Researcher: The target is interferon-induced 17 kDa protein: MDEPLSILVRNNKGRSSTYEVRLTQTVAHLKQQVSGLEGVQDDLFWLTFEGKPLEDQLPLGEYGLKPLSTVFMNLRLRGGLEHHHHHH

The starting antibody Fv, numbered sequentially along each chain, is: VH: QVQLVQSGAEVKKPGASVKVSCKASGYGIKYRFIHWVRQAPGQGLEWMGRISILDGFKKYAPRLQDRVTMTRDTSTSTVYMELSSLRSEDTAVYYCARPRGPYSKSLAYWGQGTTVTVSS VL: DVVMTQSPLSLPVTLGQPASISCKSSQSLRHPGGRNYLNWFQQRPGQSPRRLIYENTKRDSGVPDRFSGSGSGTDFTLKISRVEAEDVGVYYCMQQLGARATFGQGTRLEIK

Here is the predicted structure of the unmutated complex.
């Protein structure tokens, strides 16, 4: 049925970590997994894949993730300046 | 037209639990977070948490996380908010609310509210 | 959590005069696309809250154009250009930068 797959999330320092996910789970769920591993509250970052922001309410499968796809973590910085990877 | 319909008023004693339901309808409703917001008499709005109809993933307000449980039934598009160990300060109107679409975060639609009274 | 602070908390206004409500956040609400995750709600006596403004400046459907939102980053303002009797109620700002939302304390608008 819905089988788990491994994806990579690259943090703002360029380090990638592996996450086990299901394409039927929400982006919000993945953000919690990333928050736990990176020690960053999930309201302090957003995720992008192939330049597109991932929307919390949508399933991961909406974005065409494949095994070992790389998702980017983009940090929000206090004072209004966001540190992020470009979405294309 | 009403798109979020909540269960009726509840009167509870301190120490009990209450479970309020919110039936959601509309196109693509499973791609919406359903939020819970409460309002004590004469007070402001307090966000309690949210749940996904799609995968049941939830996030709670830290002040309530030890006492609140949110669940959903995907077959009926109904969400539930249960608050345990009730105190008199939990007397409030409890609202469910949701964004318009999957790309929106704002709470465009609100239920009619459910009054919960906690008294001895 | 992001703290939202409204001022004034009580706002008596003469009919036909403008009103202005301030909302300040403890963190910037701006997203990379220039959007500000700031919303305004109106709650009339005895009613559920009603969304007025989303993304700081966008009026919801059916909201009169006398309501406008402005500001950015951490400082936001709701303006009512000419207050009408139906505008009586409590106004809330709300942020939803991430997974959790927080509301301002509310501003009670009354006709003096």
């Amino acid at each position: 049925m819905d089988e788990p797959l491994s994806i990579l999330v690259r943090n703002n320092k360029g380090r990638s970590s592996t996450y086990e996910v299901r394409l039927t789970q929400t982006v919000a769920h993945l953000k919690q997994q990333v928050s736990g591993l990176e020690g960053v509250q999930d309201d302090l970052f957003w995720l992008t894949f192939e330049g597109k922001p991932l929307e919390d309410q949508l399933p991961l499968g909406e974005y065409g993730l494949k095994p070992l796809s790389t998702v980017f973590m983009n940090l929000r910085l206090r004072g209004g300046l966001e540190h992020h990877h470009h979405h294309h | 037209q009403v798109q979020l319909v909540q269960s009726g008023a509840e009167v509870k004693k301190p120490g009990a639990s209450v479970k309020v339901s919110c039936k959601a309808s509309g196109y693509g409703i499973k791609y919406r977070f359903i939020h819970w917001v409460r309002q004590a008499p004469g007070q402001g709005l307090e966000w309690m948490g949210r749940i996904s109809i799609l995968d049941g993933f939830k996030k709670y307000a830290p002040r309530l996380q030890d006492r609140v449980t949110m669940t959903r039934d995907t077959s009926t598009s109904t969400v539930y908010m249960e608050l345990s160990s009730l105190r008199s300060e939990d007397t409030a109107v409890y609202y469910c609310a949701r964004p318009r679409g999957p790309y929106s975060k704002s709470l465009a639609y609100w239920g009619q509210g459910t009054t919960v009274t906690v008294s001895s | 959590d992001v703290v939202m602070t409204q001022s004034p908390l009580s706002l008596p206004v003469t009919l036909g005069q403008p009103a202005s409500i301030s909302c300040k956040s403890s963190q910037s609400l701006r997203h990379p696309g220039g959007r500000n995750y700031l919303n305004w709600f109106q709650q009339r006596p005895g009613q559920s809250p009603r969304r007025l403004i989303y993304e700081n400046t966008k009026r919801d459907s059916g909201v009169p154009d006398r309501f406008s939102g402005s500001g950015s980053g951490t400082d936001f303002t709701l303006k009512i250009s000419r207050v009408e009797a139906e505008d009586v109620g409590v106004y809330y700002c709300m942020q939803q930068l991430g997974a959790r939302a927080t509301f301002g304390q509310g501003t009670r608008l009354e006709i003096k």

Modeller: All structures and effects on binding here are predictions, not measurements, and may be mistaken.

Researcher: With H: and L: marking the antibody's heavy and light chains, the first round makes H:F33V, H:F57W, H:S104N and L:S28N. What happens?

Modeller: The variant ranks far worse, so the start remains the incumbent. Originally H:F33 lies against target A28, D56 and Q57, H:F57 covers A28, H29 and Q32, and H:S104 makes a backbone hydrogen bond to Q57. The variant cannot be placed reliably, and no single mutation can be blamed.

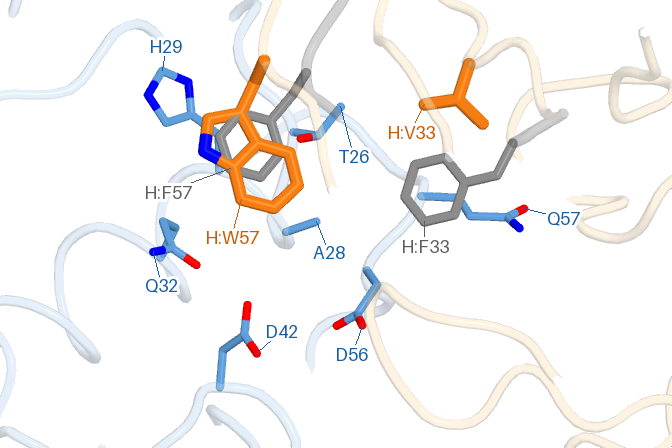
H:F57W and H:F33V, old side chains gray and new ones orange, with target residues including A28, H29 and Q57 in blue. Here and below, any dashes link polar atoms that lie close in one sampled model; some don't hold up in repeat predictions, and the text doesn't count them.

Researcher: What about H:F33Y with L:L29V?

Modeller: That pair is expected to hurt and is dropped. L:L29 has no steady contact, so I suspect the added hydroxyl at H:33 fits poorly beside target A28, D56 and Q57, though there is no dependable structure to check.

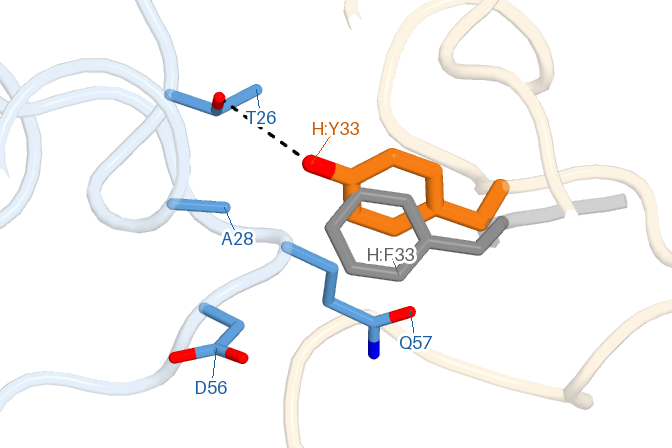
H:F33Y beside target A28, D56 and Q57.

Researcher: How do H:F57L and L:A99S fare?

Modeller: The modelled interaction gets stronger, and both enter the incumbent. The smaller H:L57 still packs against target A28 and H29. Where alanine only grazed target D42 and D43, L:S99 hydrogen-bonds to D43 through both backbone and hydroxyl. Those bonds may outweigh what is lost elsewhere: H:F33 packing on A28, and hydrogen bonds from H:K59 to Q32 and H:G101 to Q57.

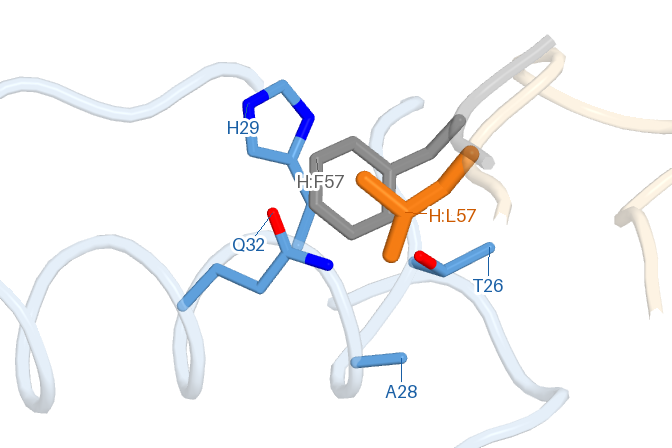
H:F57L beside target A28, H29 and Q32.

Researcher: Next are H:R32L and L:P32R.

Modeller: They are predicted to destabilize the complex severely, and neither is kept. Beforehand, L:P32 rests on target W46, while H:R32 only brushes Q57. With no trustworthy placement afterwards, the contacts cannot say which change matters.

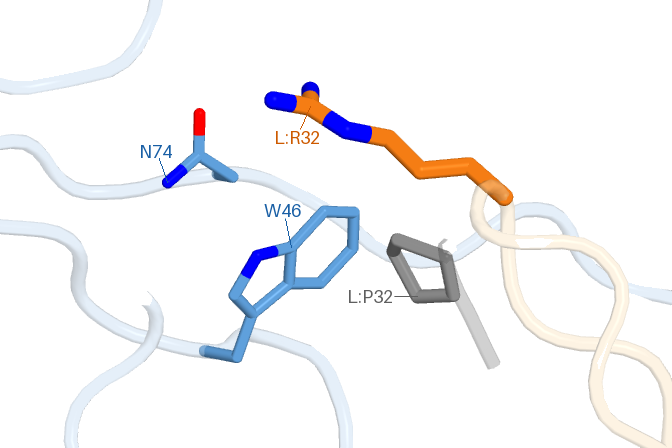
L:P32R near target W46 and N74.

Researcher: And H:K30R, H:G101S, L:H31Y and L:P32R together?

Modeller: This set is predicted to boost binding and is carried forward. L:R32 keeps the contact with target W46, reaches P53 and forms a salt bridge with E55, as suits a long side chain with a positive tip. Where histidine skimmed target R76, L:Y31 packs against W46 and R76 and hydrogen-bonds to the F45 backbone. The heavy-chain mutations add no contacts, so the light-chain pair probably drives the gain. That also casts suspicion on H:R32L in the previous round.

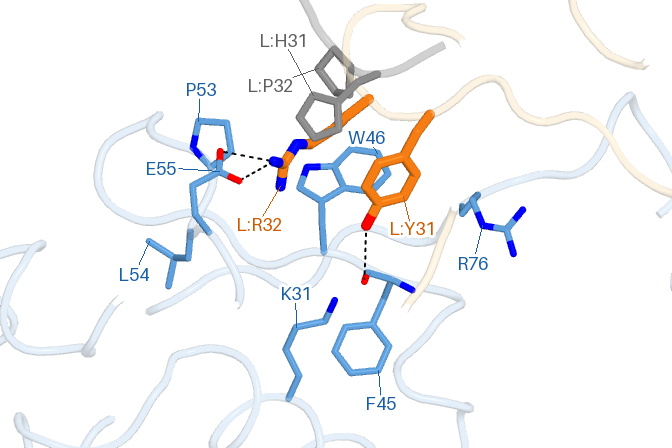
L:P32R and L:H31Y with target F45, W46, P53, E55 and R76.

Researcher: What does H:R32L do alongside H:K105R?

Modeller: The design ranks far below the incumbent and is set aside. H:R32 hardly meets target Q57, H:K105 has no stable partner, and the variant has no credible binding mode, so direct contacts do not explain the drop.

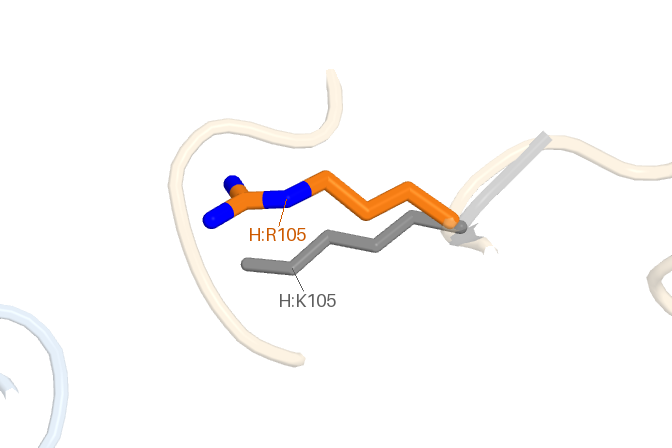
H:K105R, with no target residue close enough to draw.

Researcher: Suppose we make H:S52N and L:Y31L.

Modeller: The modelled interaction gets much weaker, so the incumbent stays. Leucine cannot supply the tyrosine's hydrogen bond to target F45, and asparagine might crowd the spot where H:S52 just reaches T26. Both are guesses, since the new geometry is uncertain.

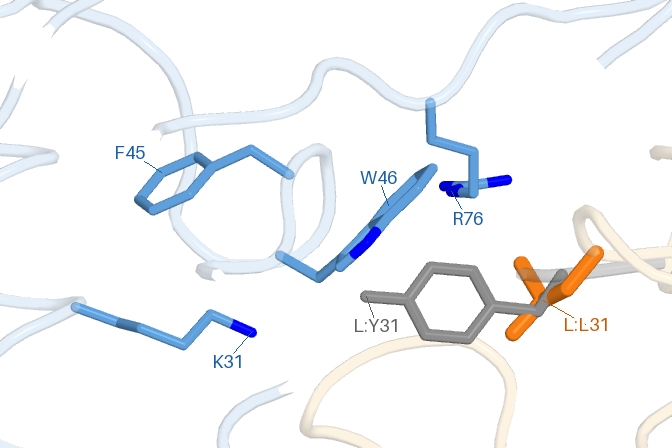
L:Y31L near target F45, W46 and R76.

Researcher: How about H:F33T and L:R32G?

Modeller: They are expected to hurt badly and are discarded. No convincing complex emerges. Threonine removes the ring lying against target D56 and Q57, and glycine removes the side chain spanning W46, P53 and E55. Either loss could be responsible.

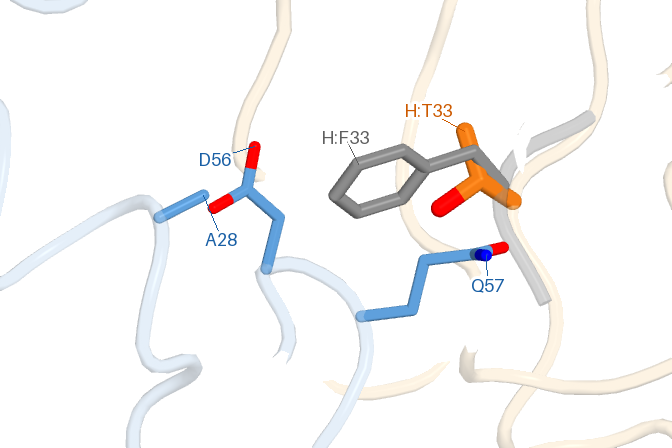
H:F33T beside target A28, D56 and Q57.

Researcher: What comes of L:R30V with L:G98A?

Modeller: The ranking is essentially unchanged, and the incumbent holds. L:30 goes from no steady contact to a faint touch on target R76, while L:98 grazes D43 either way. Both seem peripheral.

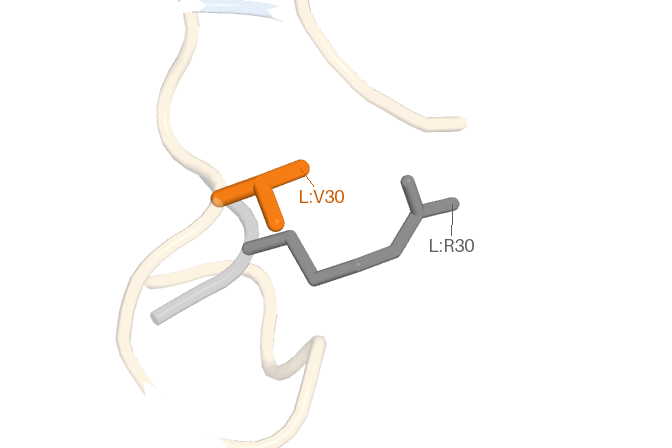
L:R30V, with no target residue near enough to show.

Researcher: And L:S28Q with L:Y31I?

Modeller: Predicted binding stays about level, so neither is adopted. L:Q28 gains only a light touch on target G79 and G80. L:I31 keeps the packing on R76 but gives up F45 and W46. L:R32 also loses P53 and its E55 salt bridge, and L:L97 loses R76. Those contacts appear less essential than they look, and tyrosine at L:31 is apparently replaceable.

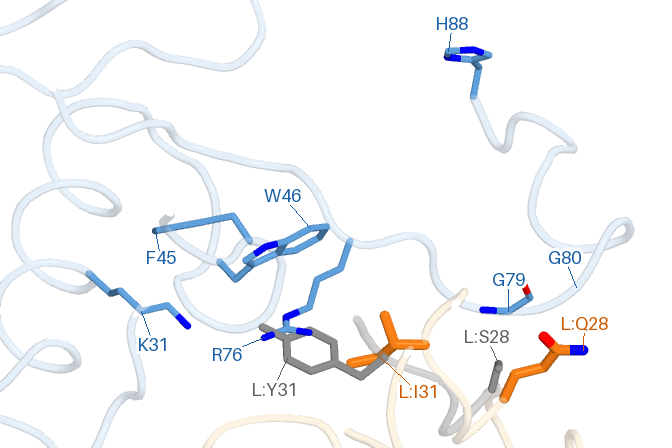
L:Y31I and L:S28Q with target F45, W46, R76, G79 and G80.

Researcher: The next round combines H:K59H, H:Y103N, L:Q27H and L:R32M.

Modeller: It is predicted to diminish binding sharply and is not retained. In the incumbent, H:K59 and L:R32 form salt bridges with target D42 and E55, H:Y103 lies on E55 and L58, and L:Q27 hydrogen-bonds to R76. The new contacts are unresolved, but removing two positive charges and a ring facing this acidic surface is a plausible cause.

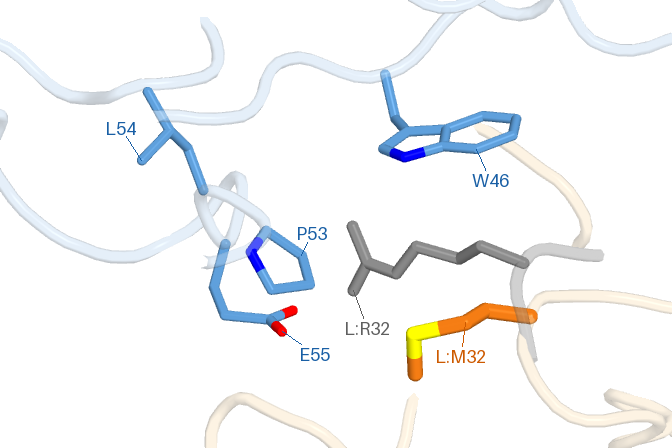
L:R32M near target W46, P53 and E55.

Researcher: What follows from H:D55S, H:P102N, L:L97E and L:S99K?

Modeller: A far worse ranking, which leaves the incumbent in place. All four original residues engage the target: H:D55 hydrogen-bonds to T26, H:P102 meets Q57 and L58, L:L97 leans on R76, and L:S99 bonds to D43. Glutamate near R76 and lysine near D43 sound complementary, yet no reliable fit results. Matching charges may not make up for disturbed shape and hydrogen bonds.

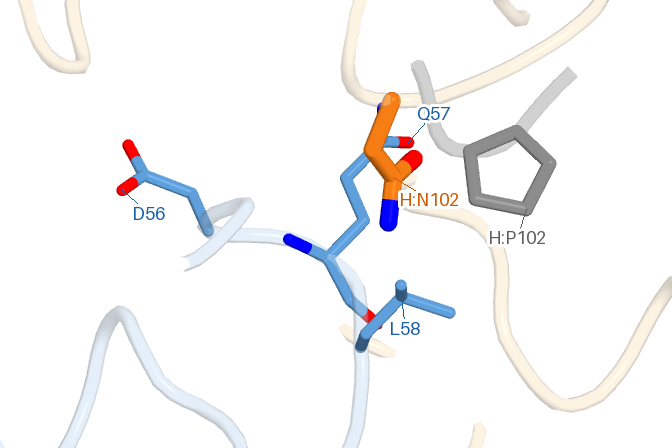
H:P102N beside target D56, Q57 and L58.

Researcher: Now take H:K105R, L:Y37E, L:N56A and L:L97V.

Modeller: These are predicted to stabilize the complex, and all join the incumbent. H:R105 forms a salt bridge with target D56 that lysine did not, perhaps thanks to its broader, farther-reaching charged group. L:V97 preserves the packing on R76, while L:37 and L:56 stay out of steady contact. L:Y31 loses its packing on W46 and R76. The new bridge is the likeliest benefit, though it is not isolated, and H:R32L now looks the likelier problem in the earlier pairing with H:K105R.

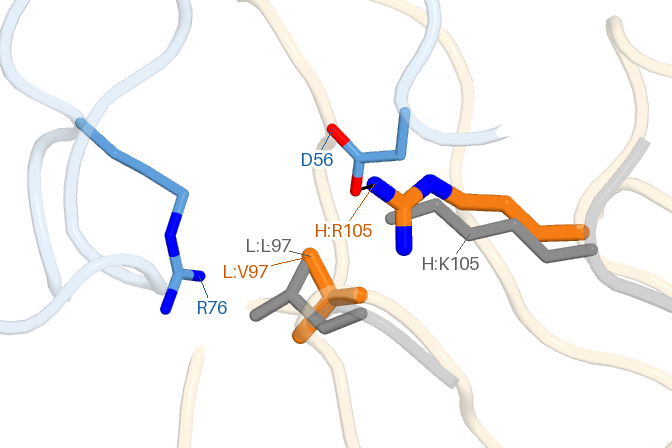
L:L97V and H:K105R with target R76 and D56.

Researcher: What of H:L57F, H:S101D, L:V97Y and L:S99D?

Modeller: The modelled interaction becomes far weaker, and none is kept. The variant's position is unclear, but it adds two acids near an acidic surface, one replacing the serine bonded to target D43, so repulsion is plausible. Bulky rings also replace H:L57, which by now covers A28, H29 and Q32, and L:V97 against R76.

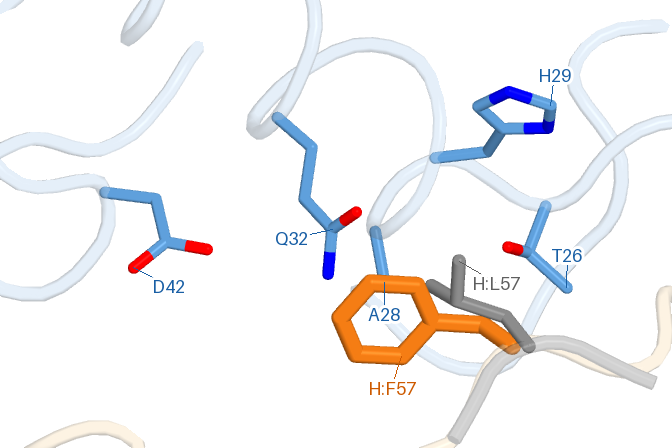
H:L57F beside target A28, H29 and Q32.

Researcher: And H:R50Y, H:K59T, L:V97Y and L:S99R?

Modeller: They are expected to hurt greatly, so the incumbent stands. The mutations remove the lysine paired with target D42 and the hydroxyl bonded to D43, enlarge the residue on R76, and replace H:R50, which skims A28. Without a well-defined complex, I cannot divide the blame.

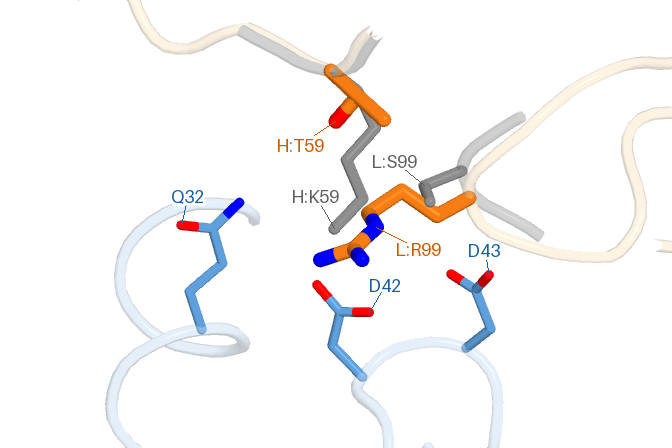
L:S99R and H:K59T with target Q32, D42 and D43.

Researcher: How do H:I29V, H:K58T, L:R35I and L:A101P compare?

Modeller: They rank about even with the incumbent and are not taken up. H:58 brushes target Q32 before and after, and the others make no lasting contact. L:S99 loses its hydrogen bonds to D43 without an evident penalty, which tempers the credit those bonds deserve.

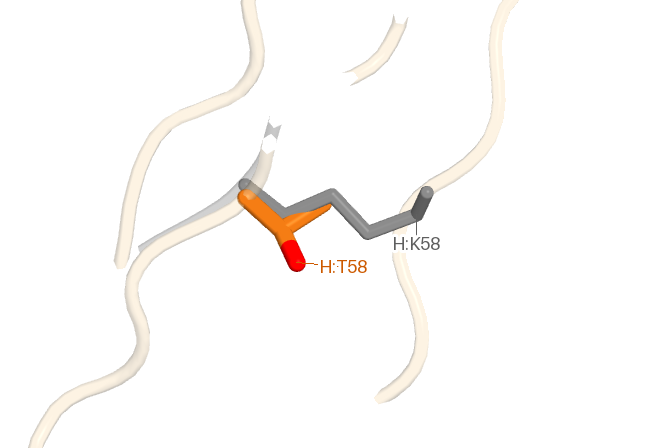
H:K58T, with no target residue within drawing range.

Researcher: What happens with H:R32L and L:R100P?

Modeller: The pair is predicted to diminish binding greatly and is rejected. H:R32 scarcely reaches target Q57, L:R100 has no steady partner, and the variant finds no clear placement. Every variant carrying H:R32L ranks far worse, so that arginine may support its loop's shape, though proline could also distort the light-chain loop here.

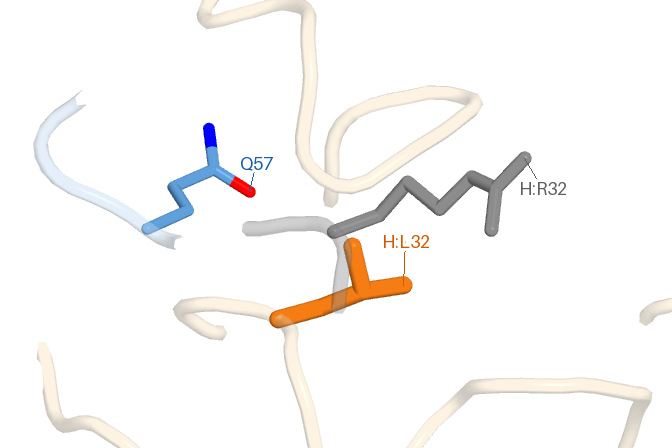
H:R32L near target Q57.

Researcher: Which design is best overall?

Modeller: The one carrying H:K30R, H:F57L, H:G101S, H:K105R, L:H31Y, L:P32R, L:Y37E, L:N56A, L:L97V and L:A99S. It ranks far better than the start, with a moderately confident predicted interface. Its sequence is: VH: QVQLVQSGAEVKKPGASVKVSCKASGYGIRYRFIHWVRQAPGQGLEWMGRISILDGLKKYAPRLQDRVTMTRDTSTSTVYMELSSLRSEDTAVYYCARPRSPYSRSLAYWGQGTTVTVSS VL: DVVMTQSPLSLPVTLGQPASISCKSSQSLRYRGGRNELNWFQQRPGQSPRRLIYEATKRDSGVPDRFSGSGSGTDFTLKISRVEAEDVGVYYCMQQVGSRATFGQGTRLEIK

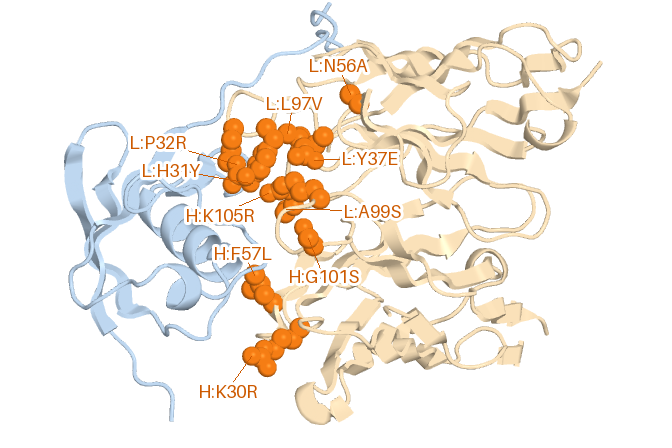
The whole final complex, with the target pale blue, the binder pale orange and side chains that differ from the start as orange spheres.

Researcher: So what does this target want from a binder?

Modeller: The predictions favor rings against the target's E55 to P59 loop, supplied by H:Y31, H:F33, H:P102 and H:Y103, with backbone hydrogen bonds to Q57. Alongside, H:L54 packs on target T26, H:D55 hydrogen-bonds to it, and leucine at H:57 suits the helix bearing A28 and H29.

They also favor positive side chains facing the target's acids: H:K59 at D42, H:R105 at D56, and L:R32 at E55, where it also covers W46. Small, polar L:S99 suits D43, and a modest aliphatic residue at L:97 suits R76.

They argue against replacing H:F33 or H:K59, and against leucine at H:32, tyrosine at L:97 or either charge at L:99. Because the mutations always come in groups, each of these preferences remains an inference.